The target is a bacterial anti-sigma factor antagonist, and the binder is an antibody Fv. The site is a largely hydrophobic patch formed by helices and their adjoining loops, with polar and basic side chains around it.

Target sequence: MMFSKTVEGDAIRIEISGQLDSMTAPELRPSFEALLQENPKRIVLDLSGLRLIDSSGVGAIVSLFKQVRAAGGAFEVVGVQGQPRSIFQVLRLDRVFNIA

Starting design: VH: DVQLQESGPSLVKPSQTLSLTCSVTGDSVTSFGWSWIRKFPGNRLEYMGYVHFDGDIFYNPSLKSRISITRDTSKNQYYLDLNSVTTEDTATYYCANGLQEYWGQGTLVTVSA VL: DIVLTQSPATLSVTPGNSVSLSCRASQSVENYLHWYQQKSHESPRLLIKFASILESGIPSRFSGSGSGTDFTLSINSVETEDFGMYFCQQSSDSNRTFGGGTKLEIK

Computed backbone of the complex, before any changes:
């Protein structure tokens, strides 16, 4: 699992690649906490490099989404494909994140 | 690790409401979806419905007028209510997470006069 | 409702031999087809998700194949702990229906 953060204009772009599961999702906690301290106005979560996700990974993303939205920020998900896309569809997250 | 445990009565009289609780540890009931499934005598499984992280609900059409699935975030629990039960509702009831990776142990509920 | 038809209803096998279990859907479910094992007095256990992806912790002698309407669960070299019920389930819609099951028993 690889995490990267880039400032792009008024947005913060977050990339997560590889596998996001019960073994790797806890590794994101410090990075997400630091991100939330910045009180971001807009997050673009790029999952194009994510190959596999489970319930632990979904929970981490949903938690971030809720906290950004609660603080008044915008949050979008882009690039989701393969197994992660199927997971999002089964859990009806595709309509929550407006994934086309 | 996520763990789920069903609790509630093992015997319910016809026409009453069957009420079950699923207690969740290792995850929040507001993270994503949570499901109820039942297994009838004779090994037939029936998907009953779910509650989604944003409160969205699905109920099996065969149960729609009788079923309610709710949650209590302060207790990290979600619930099944099935109204107006008959002996045909005798089954083992399971709770499971939204991808059905984790299941409770199941609780047998007998509907009998 | 999407109906899943599992066959055979009962399959008798000597440990060490290989078997295949069939699940046929009444309409296409794409790859939204999952397999569960349930032994006596236990809860269902997820084996295969999305037709062919092995769940973590499941022995590699289990595999799944198929798409659309025709799906197969294969068990290479059946072991004694494999006897029990096997169910398919679809999740292509919210009414996530199950098949009727196949009982795998010792010959």
């Amino acid at each position: 699992m690889m995490f990267s953060k880039t400032v792009e204009g008024d947005a913060i772009r977050i990339e997560i690649s590889g596998q996001l599961d019960s073994m790797t999702a806890p590794e994101l906690r410090p990075s997400f906490e630091a991100l939330l301290q910045e009180n971001p106005k807009r997050i673009v979560l790029d999952l194009s490099g994510l190959r596999l996700i489970d319930s632990s990974g979904v929970g981490a993303i949903v938690s971030l989404f809720k906290q950004v939205r609660a603080a008044g920020g915008a949050f979008e998900v882009v690039g989701v494909q393969g197994q992660p896309r199927s997971i999002f569809q089964v859990l009806r997250l595709d309509r929550v994140f407006n994934i086309a | 690790d996520v763990q789920l445990q069903e609790s509630g009565p093992s015997l319910v009289k016809p026409s009453q409401t069957l009420s079950l609780t699923c207690s969740v540890t290792g995850d929040s009931v507001t993270s994503f979806g949570w499901s109820w499934i039942r297994k009838f005598p004779g090994n037939r499984l029936e998907y009953m419905g779910y509650v989604h992280f944003d409160g969205d609900i699905f109920y099996n059409p065969s149960l729609k007028s009788r079923i309610s699935i709710t949650r209590d975030t302060s207790k990290n629990q979600y619930y099944l209510d099935l109204n107006s039960v008959t002996t045909e509702d005798t089954a083992t009831y399971y709770c499971a997470n939204g991808l059905q990776e984790y299941w409770g142990q199941g609780t047998l509920v007998t509907v009998s006069a | 409702d999407i109906v899943l038809t599992q066959s055979p209803a009962t399959l008798s096998v000597t440990p060490g031999n290989s078997v295949s279990l069939s699940c046929r859907a009444s309409q296409s479910v794409e790859n939204y087809l999952h397999w569960y094992q349930q032994k006596s007095h236990e809860s269902p256990r997820l084996l295969i998700k999305f037709a062919s992806i092995l769940e973590s912790g499941i022995p590699s002698r289990f595999s799944g194949s198929g798409s659309g309407t025709d799906f197969t669960l294969s068990i290479n070299s059946v072991e004694t702990e494999d006897f029990g019920m096997y169910f398919c389930q679809q999740s292509s819609d919210s009414n996530r229906t199950f098949g009727g099951g196949t009982k795998l028993e010792i010959k």

Binder residues carry the prefix H: (heavy chain) or L: (light chain), and target residues have no prefix. Numbering runs sequentially along each chain, with no antibody numbering scheme. All structures and binding effects described here are predicted, and none is measured.

## Variant 1: H:F32L and L:F50V

Two phenylalanines become smaller aliphatic residues. H:F32 in CDR-H1 rests against S55 and V58, while L:F50 in CDR-L2 covers S86, I87 and V90.

The pair ranks lower than the starting design. H:L32 keeps the old contacts and adds G59, but L:V50 reaches only S86, and H:H52 loses its packing against L91. Reduced coverage of I87, V90 and L91 may be the cost here, though the edits cannot be judged separately.

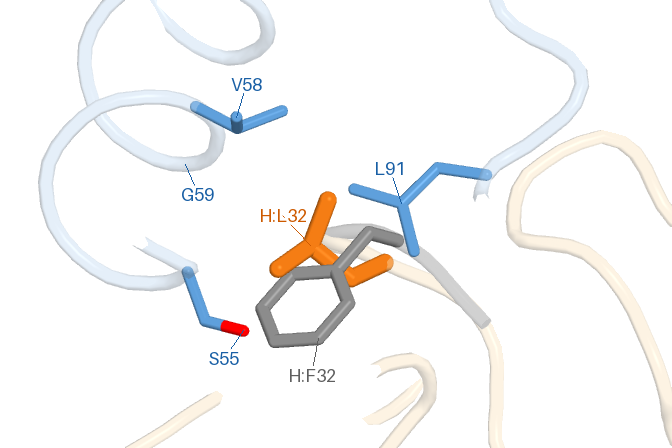
H:F32L near S55, V58, G59 and L91, with the old side chain gray, the new one orange and target residues blue. Dashes in these pictures mark polar contacts in a single prediction; a bond that most other predictions lack is treated as absent in the text.

## Variant 2: H:G33L and H:F53M

H:G33 in CDR-H1 only grazes L91. H:F53 in CDR-H2 lies across V62, F65, K66, L93 and V96.

This variant outperforms the start in silico and becomes the best design so far. H:L33 now packs against L91, while H:M53 keeps V62 and V96. Nearby, H:F32 shifts from S55 toward V62, H:S31 hydrogen-bonds to K66, and H:H52 to the R92 backbone. Burying L91 with a side chain where glycine offered none plausibly helps, but the credit belongs to the pair.

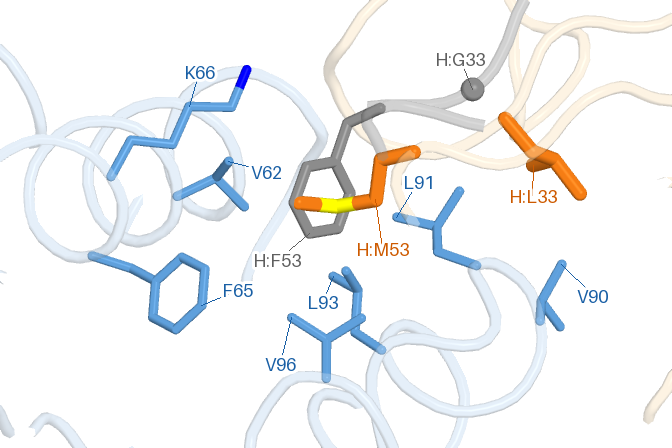
H:G33L and H:F53M with V62, F65, K66, L91, L93 and V96.

## Variant 3: L:Y32I

L:Y32 in CDR-L1 contacts S86 and V90 and hydrogen-bonds to Q89.

Isoleucine is predicted to be neutral and is not kept. It touches only Q89, but the L:S92 backbone picks up a hydrogen bond to that residue, and H:Y50 gains one to R92. These may compensate for the lost ring and hydroxyl.

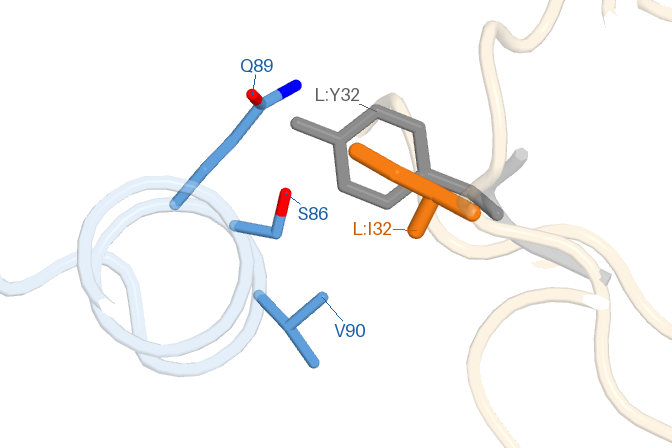
L:Y32I beside S86, Q89 and V90.

## Variant 4: L:D93T and L:R96G

Both positions lie in CDR-L3. The L:D93 backbone hydrogen-bonds to R92, and L:R96 donates a hydrogen bond to the V90 backbone.

The calculation disfavors the combination. L:T93 retains the backbone bond, whereas L:G96 makes no stable contact. Losing the arginine's bond is the likelier cause, though removing an acid near R92 or loosening the loop with glycine could contribute.

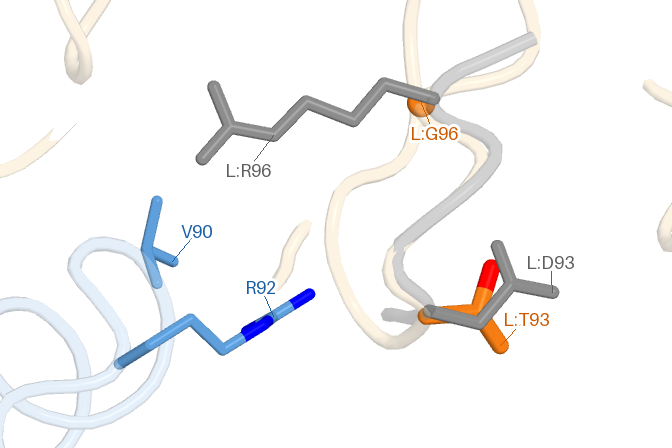
L:D93T and L:R96G near V90 and R92.

## Variant 5: H:D56Q and L:F50R

H:D56 in CDR-H2 lies against R95 and forms a salt bridge with it. L:F50 still covers S86, I87 and V90.

Together the edits are predicted to diminish binding sharply. The complex cannot be modelled with confidence, so no new contacts can be assigned. On chemical grounds, glutamine gives up the charge pairing and arginine brings a charge to a mostly nonpolar surface, and either could be responsible.

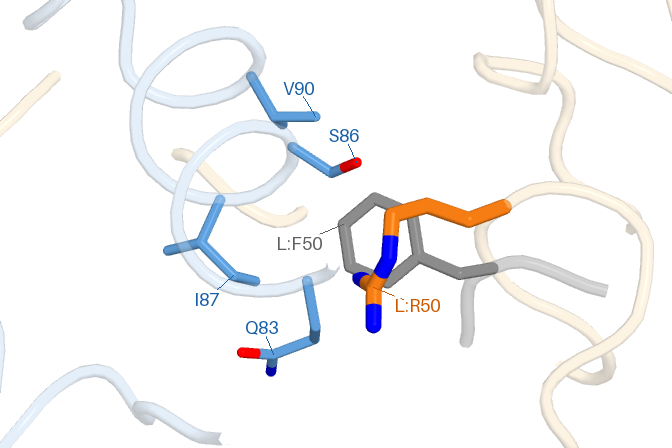
L:F50R with Q83, S86, I87 and V90.

## Variant 6: H:D56W and H:E101Q

These edits remove two acids: H:D56, the partner of R95, and H:E101 in CDR-H3, which hydrogen-bonds to S55.

The variant ranks far lower than the best design so far. H:W56 lies against R95 without a salt bridge, and H:Q101 only brushes S55. Both variants that replace H:D56 fare badly, which suggests its charge matters, but each carries a second edit.

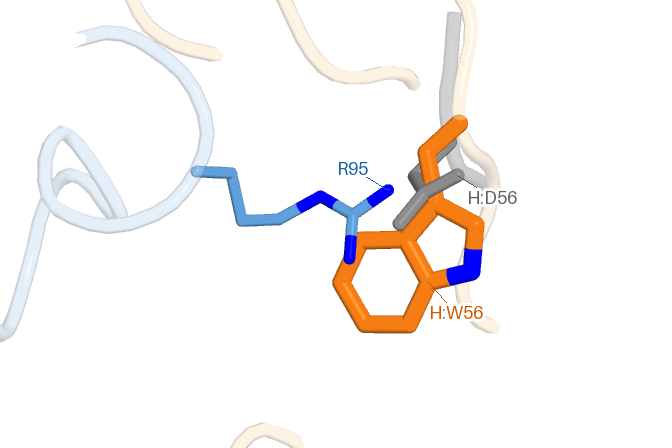
H:D56W next to R95.

## Variant 7: L:S92K

L:S92 in CDR-L3 has no consistent contact with the target at this stage.

Lysine leaves the ranking about level, so serine stays. The new side chain makes only a glancing contact with R92, probably too little for its positive charge to matter.

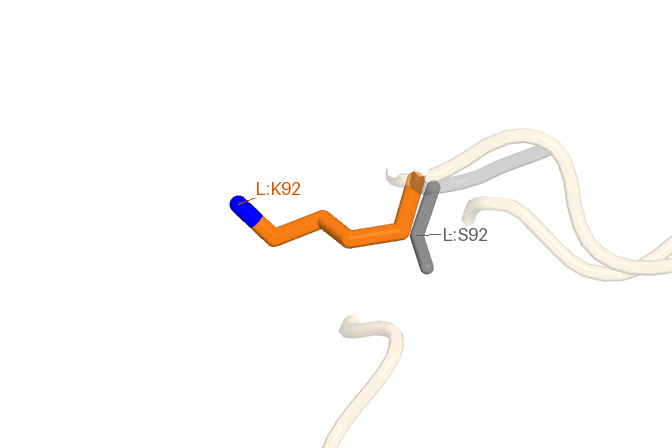
L:S92K, with no target residue close enough to be drawn.

## Variant 8: L:Y32I and L:F50V

Two earlier edits now appear together. L:Y32 touches S86, Q89 and V90, and L:F50 touches S86, I87 and V90.

The combination is predicted to be beneficial, and both edits are carried forward. L:I32 contacts S86 and Q89, and L:V50 contacts S86. New hydrogen bonds link L:N31 to S86 and the L:S91 backbone to R92.

Trimming both rings may let the light chain settle differently against this helix. L:Y32I alone is neutral and L:F50V also appears in the lower-ranking variant 1, so their value seems to depend on the surrounding residues.

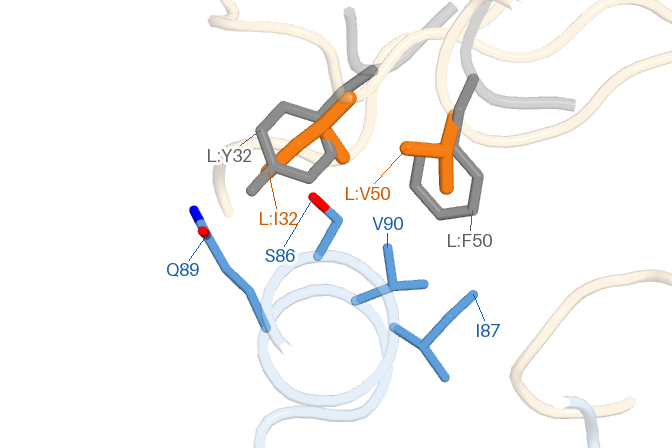
L:Y32I and L:F50V alongside S86, I87, Q89 and V90.

## Variant 9: L:N31R

This edit replaces the CDR-L1 asparagine that has just gained a hydrogen bond to S86.

The calculation shows no clear preference, and asparagine remains. L:R31 finds no lasting partner, which suggests that the bond to S86 contributes little by itself.

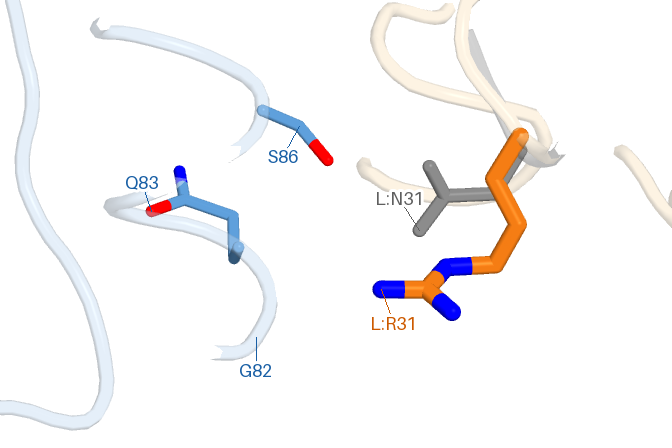
L:N31R near G82, Q83 and S86.

## Variant 10: H:L99Y

H:L99 in CDR-H3 nestles against the hydrophobic cluster of I87, V90 and L91.

Tyrosine is predicted to be strongly deleterious and is dropped. It retains I87 and L91 and reaches S55, but loses V90. Since this is a lone edit, the position is clearly sensitive in the model. A rigid ring with a polar tip probably fits the cluster less well than a compact, branched leucine.

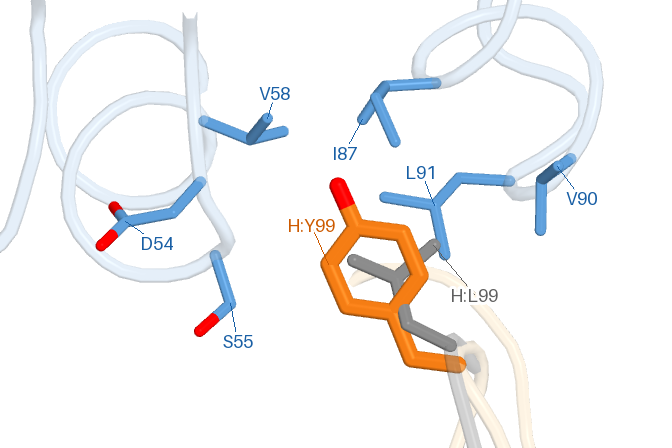
H:L99Y among D54, S55, V58, I87, V90 and L91.

## Variant 11: H:S31E and H:Y50Q

H:S31 in CDR-H1 hydrogen-bonds to K66, while H:Y50 in CDR-H2 is only marginally in contact with R92.

The pair underperforms in silico. H:E31 forms a salt bridge with K66, H:D56 gains one with R92, and H:Q50 stays marginal. However, H:T30 loses its hydrogen bonds to K66, and H:D54 its salt bridge with R95. The new charge pairs may simply displace existing interactions, and losing the tyrosine could carry its own cost.

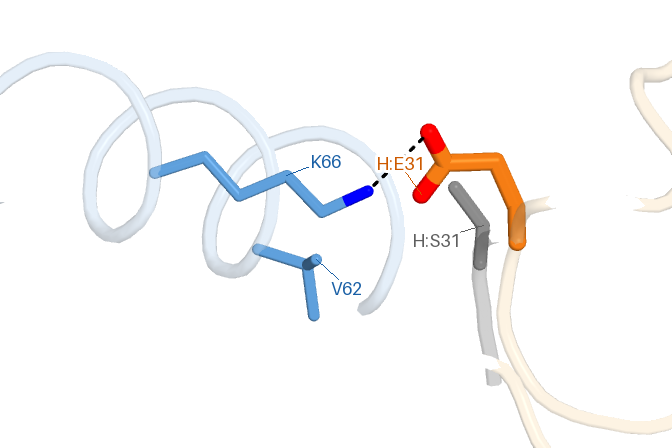
H:S31E beside V62 and K66.

## Variant 12: L:D93N

An amide replaces the acid at L:D93, whose backbone hydrogen-bonds to R92.

The edit is predicted to be neutral and is left behind. L:N93 has no persistent target contact, so neither the charge nor the backbone bond seems essential. This points further toward L:R96G as the problem in variant 4, without isolating it.

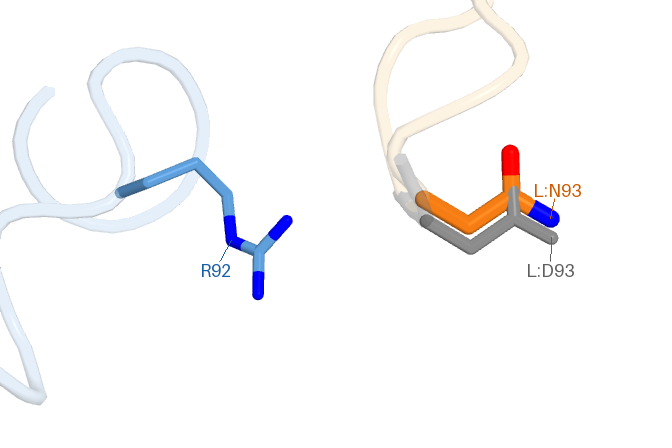
L:D93N near R92.

## Variant 13: H:H52Y and H:M53F

In CDR-H2, H:H52 lies against R92 and hydrogen-bonds to the backbone of L91 and R92. Its neighbor H:M53 touches V96.

The variant ranks lower. H:Y52 preserves those interactions and adds packing with L91 and V96, while H:F53 contacts K66 and V96. Yet H:T30 and H:S31 each lose a hydrogen bond to K66, and the L:S91 backbone loses its bond to R92. Adjacent bulky rings may shift the loops, but the contacts alone do not settle the cause.

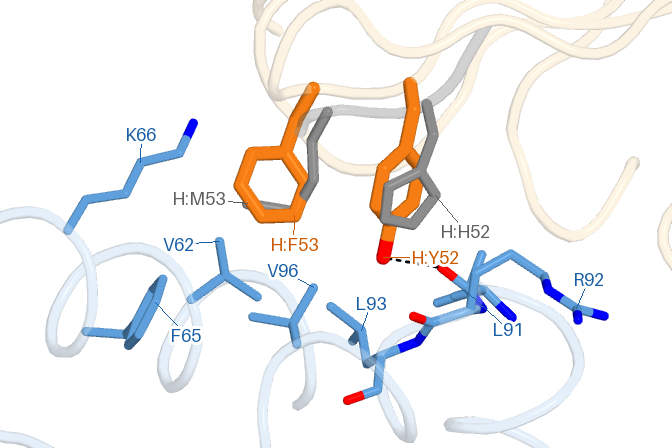
H:H52Y and H:M53F with V62, K66, L91, R92, L93 and V96.

## Variant 14: H:F32L

This edit from variant 1 now appears alone. In the present background, H:F32 contacts V58, G59, V62, L91 and L93.

Leucine is predicted to boost binding, giving a new best design so far. H:L32 touches just V58 and V62, but H:L99 extends to D54, and H:E101 gains a hydrogen bond to the S55 backbone, while also approaching the like-charged D54. The smaller side chain may let CDR-H3 sit closer.

The hydrogen bonds lost in variant 13 disappear here too, so their loss is unlikely to explain that result by itself.

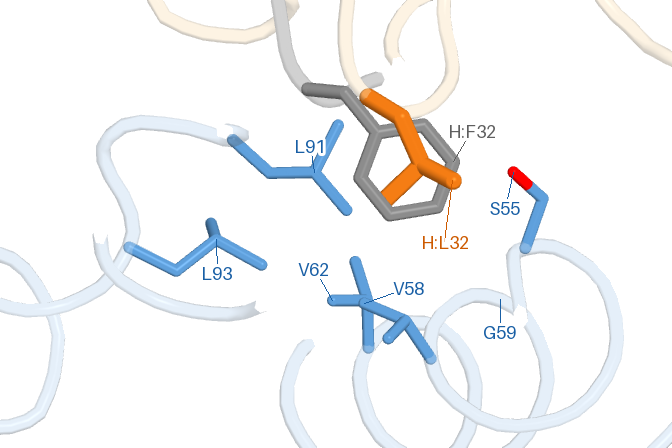
H:F32L amid S55, V58, G59, V62, L91 and L93.

## Variant 15: H:M53Y

H:M53 now rests against V62 and L93.

Tyrosine performs about equally in silico, and methionine is retained. H:Y53 keeps both contacts and adds K66, but H:L33 loses its packing against L91, perhaps offsetting the gain. An aromatic ring therefore seems acceptable here, at least beside H:H52.

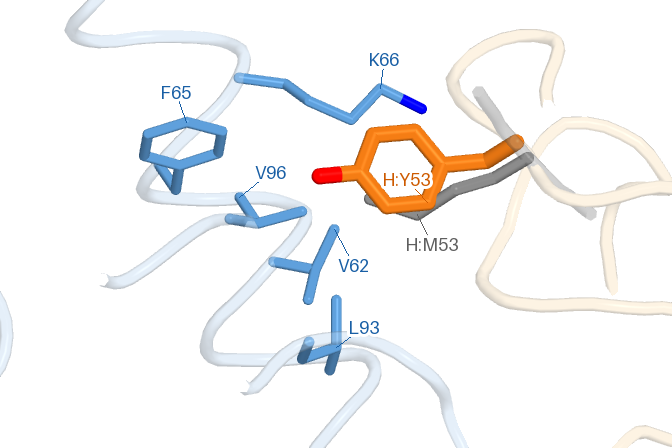
H:M53Y with V62, F65, K66, L93 and V96.

## Variant 16: L:S92P

At this point, L:S92 hydrogen-bonds to Q89 through its backbone.

Proline is neither favored nor disfavored, and is not adopted. It skims Q89 and R92 without making the bond, while the L:S91 backbone regains its bond to R92. One peripheral interaction appears to substitute for another.

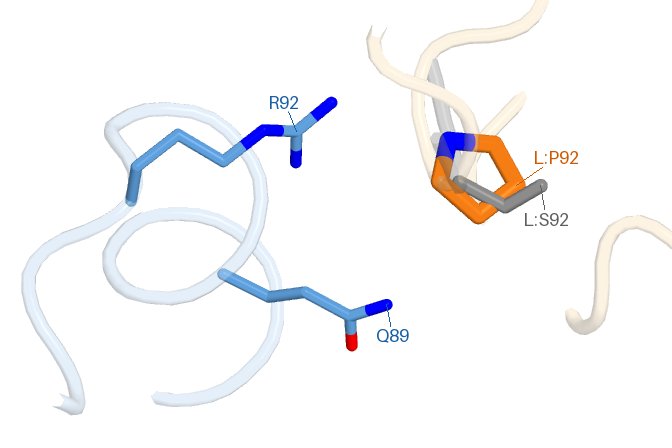
L:S92P near Q89 and R92.

## Variant 17: L:N31L

Leucine replaces L:N31, which still hydrogen-bonds to S86.

The ranking is essentially unchanged, so asparagine stays. Like arginine earlier, leucine makes no stable contact, consistent with a tolerant position at the edge of the site.

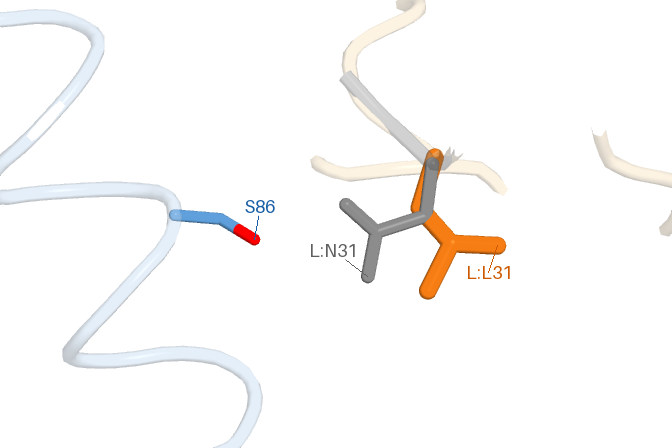
L:N31L beside S86.

## The resulting design

The overall best is variant 14, which carries H:F32L, H:G33L, H:F53M, L:Y32I and L:F50V. It ranks far higher than the start, and its interface is predicted with confidence.

Final design: VH: DVQLQESGPSLVKPSQTLSLTCSVTGDSVTSLLWSWIRKFPGNRLEYMGYVHMDGDIFYNPSLKSRISITRDTSKNQYYLDLNSVTTEDTATYYCANGLQEYWGQGTLVTVSA VL: DIVLTQSPATLSVTPGNSVSLSCRASQSVENILHWYQQKSHESPRLLIKVASILESGIPSRFSGSGSGTDFTLSINSVETEDFGMYFCQQSSDSNRTFGGGTKLEIK

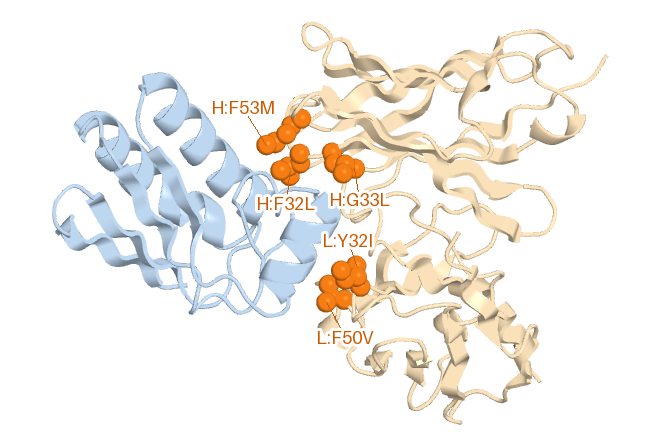
The whole final complex, with the target pale blue, the binder pale orange and the side chains that differ from the start as orange spheres.

## What this target wants

The predictions favor aliphatic side chains over the hydrophobic center. H:L99 covers I87, V90 and L91, with H:L33 also against L91. H:L32 meets V58 and V62, and H:M53 meets V62 and L93, where tyrosine does about as well. On the light chain, the smaller L:I32 and L:V50 are favored as a pair along the helix running from Q83 to V90.

Around that center, the modelled interface uses polar side chains that reach the target's backbone: H:H52 to L91, L:R96 to V90 and H:E101 to S55. The predictions support keeping these, along with the acid at H:D56, although each is replaced only in paired edits and H:D56 is not among the final design's stable contacts. L:N31, L:S92 and L:D93 tolerate the single substitutions tried, without benefit.

The clearest edit to avoid is tyrosine at H:L99. The calculation also disfavors the variants with arginine at L:50, glycine at L:96, H:Y52 beside H:F53, or H:E31 with H:Q50. An extra salt bridge or a bigger ring does not ensure a higher ranking, and an edit from a losing pair can still be favored in another background.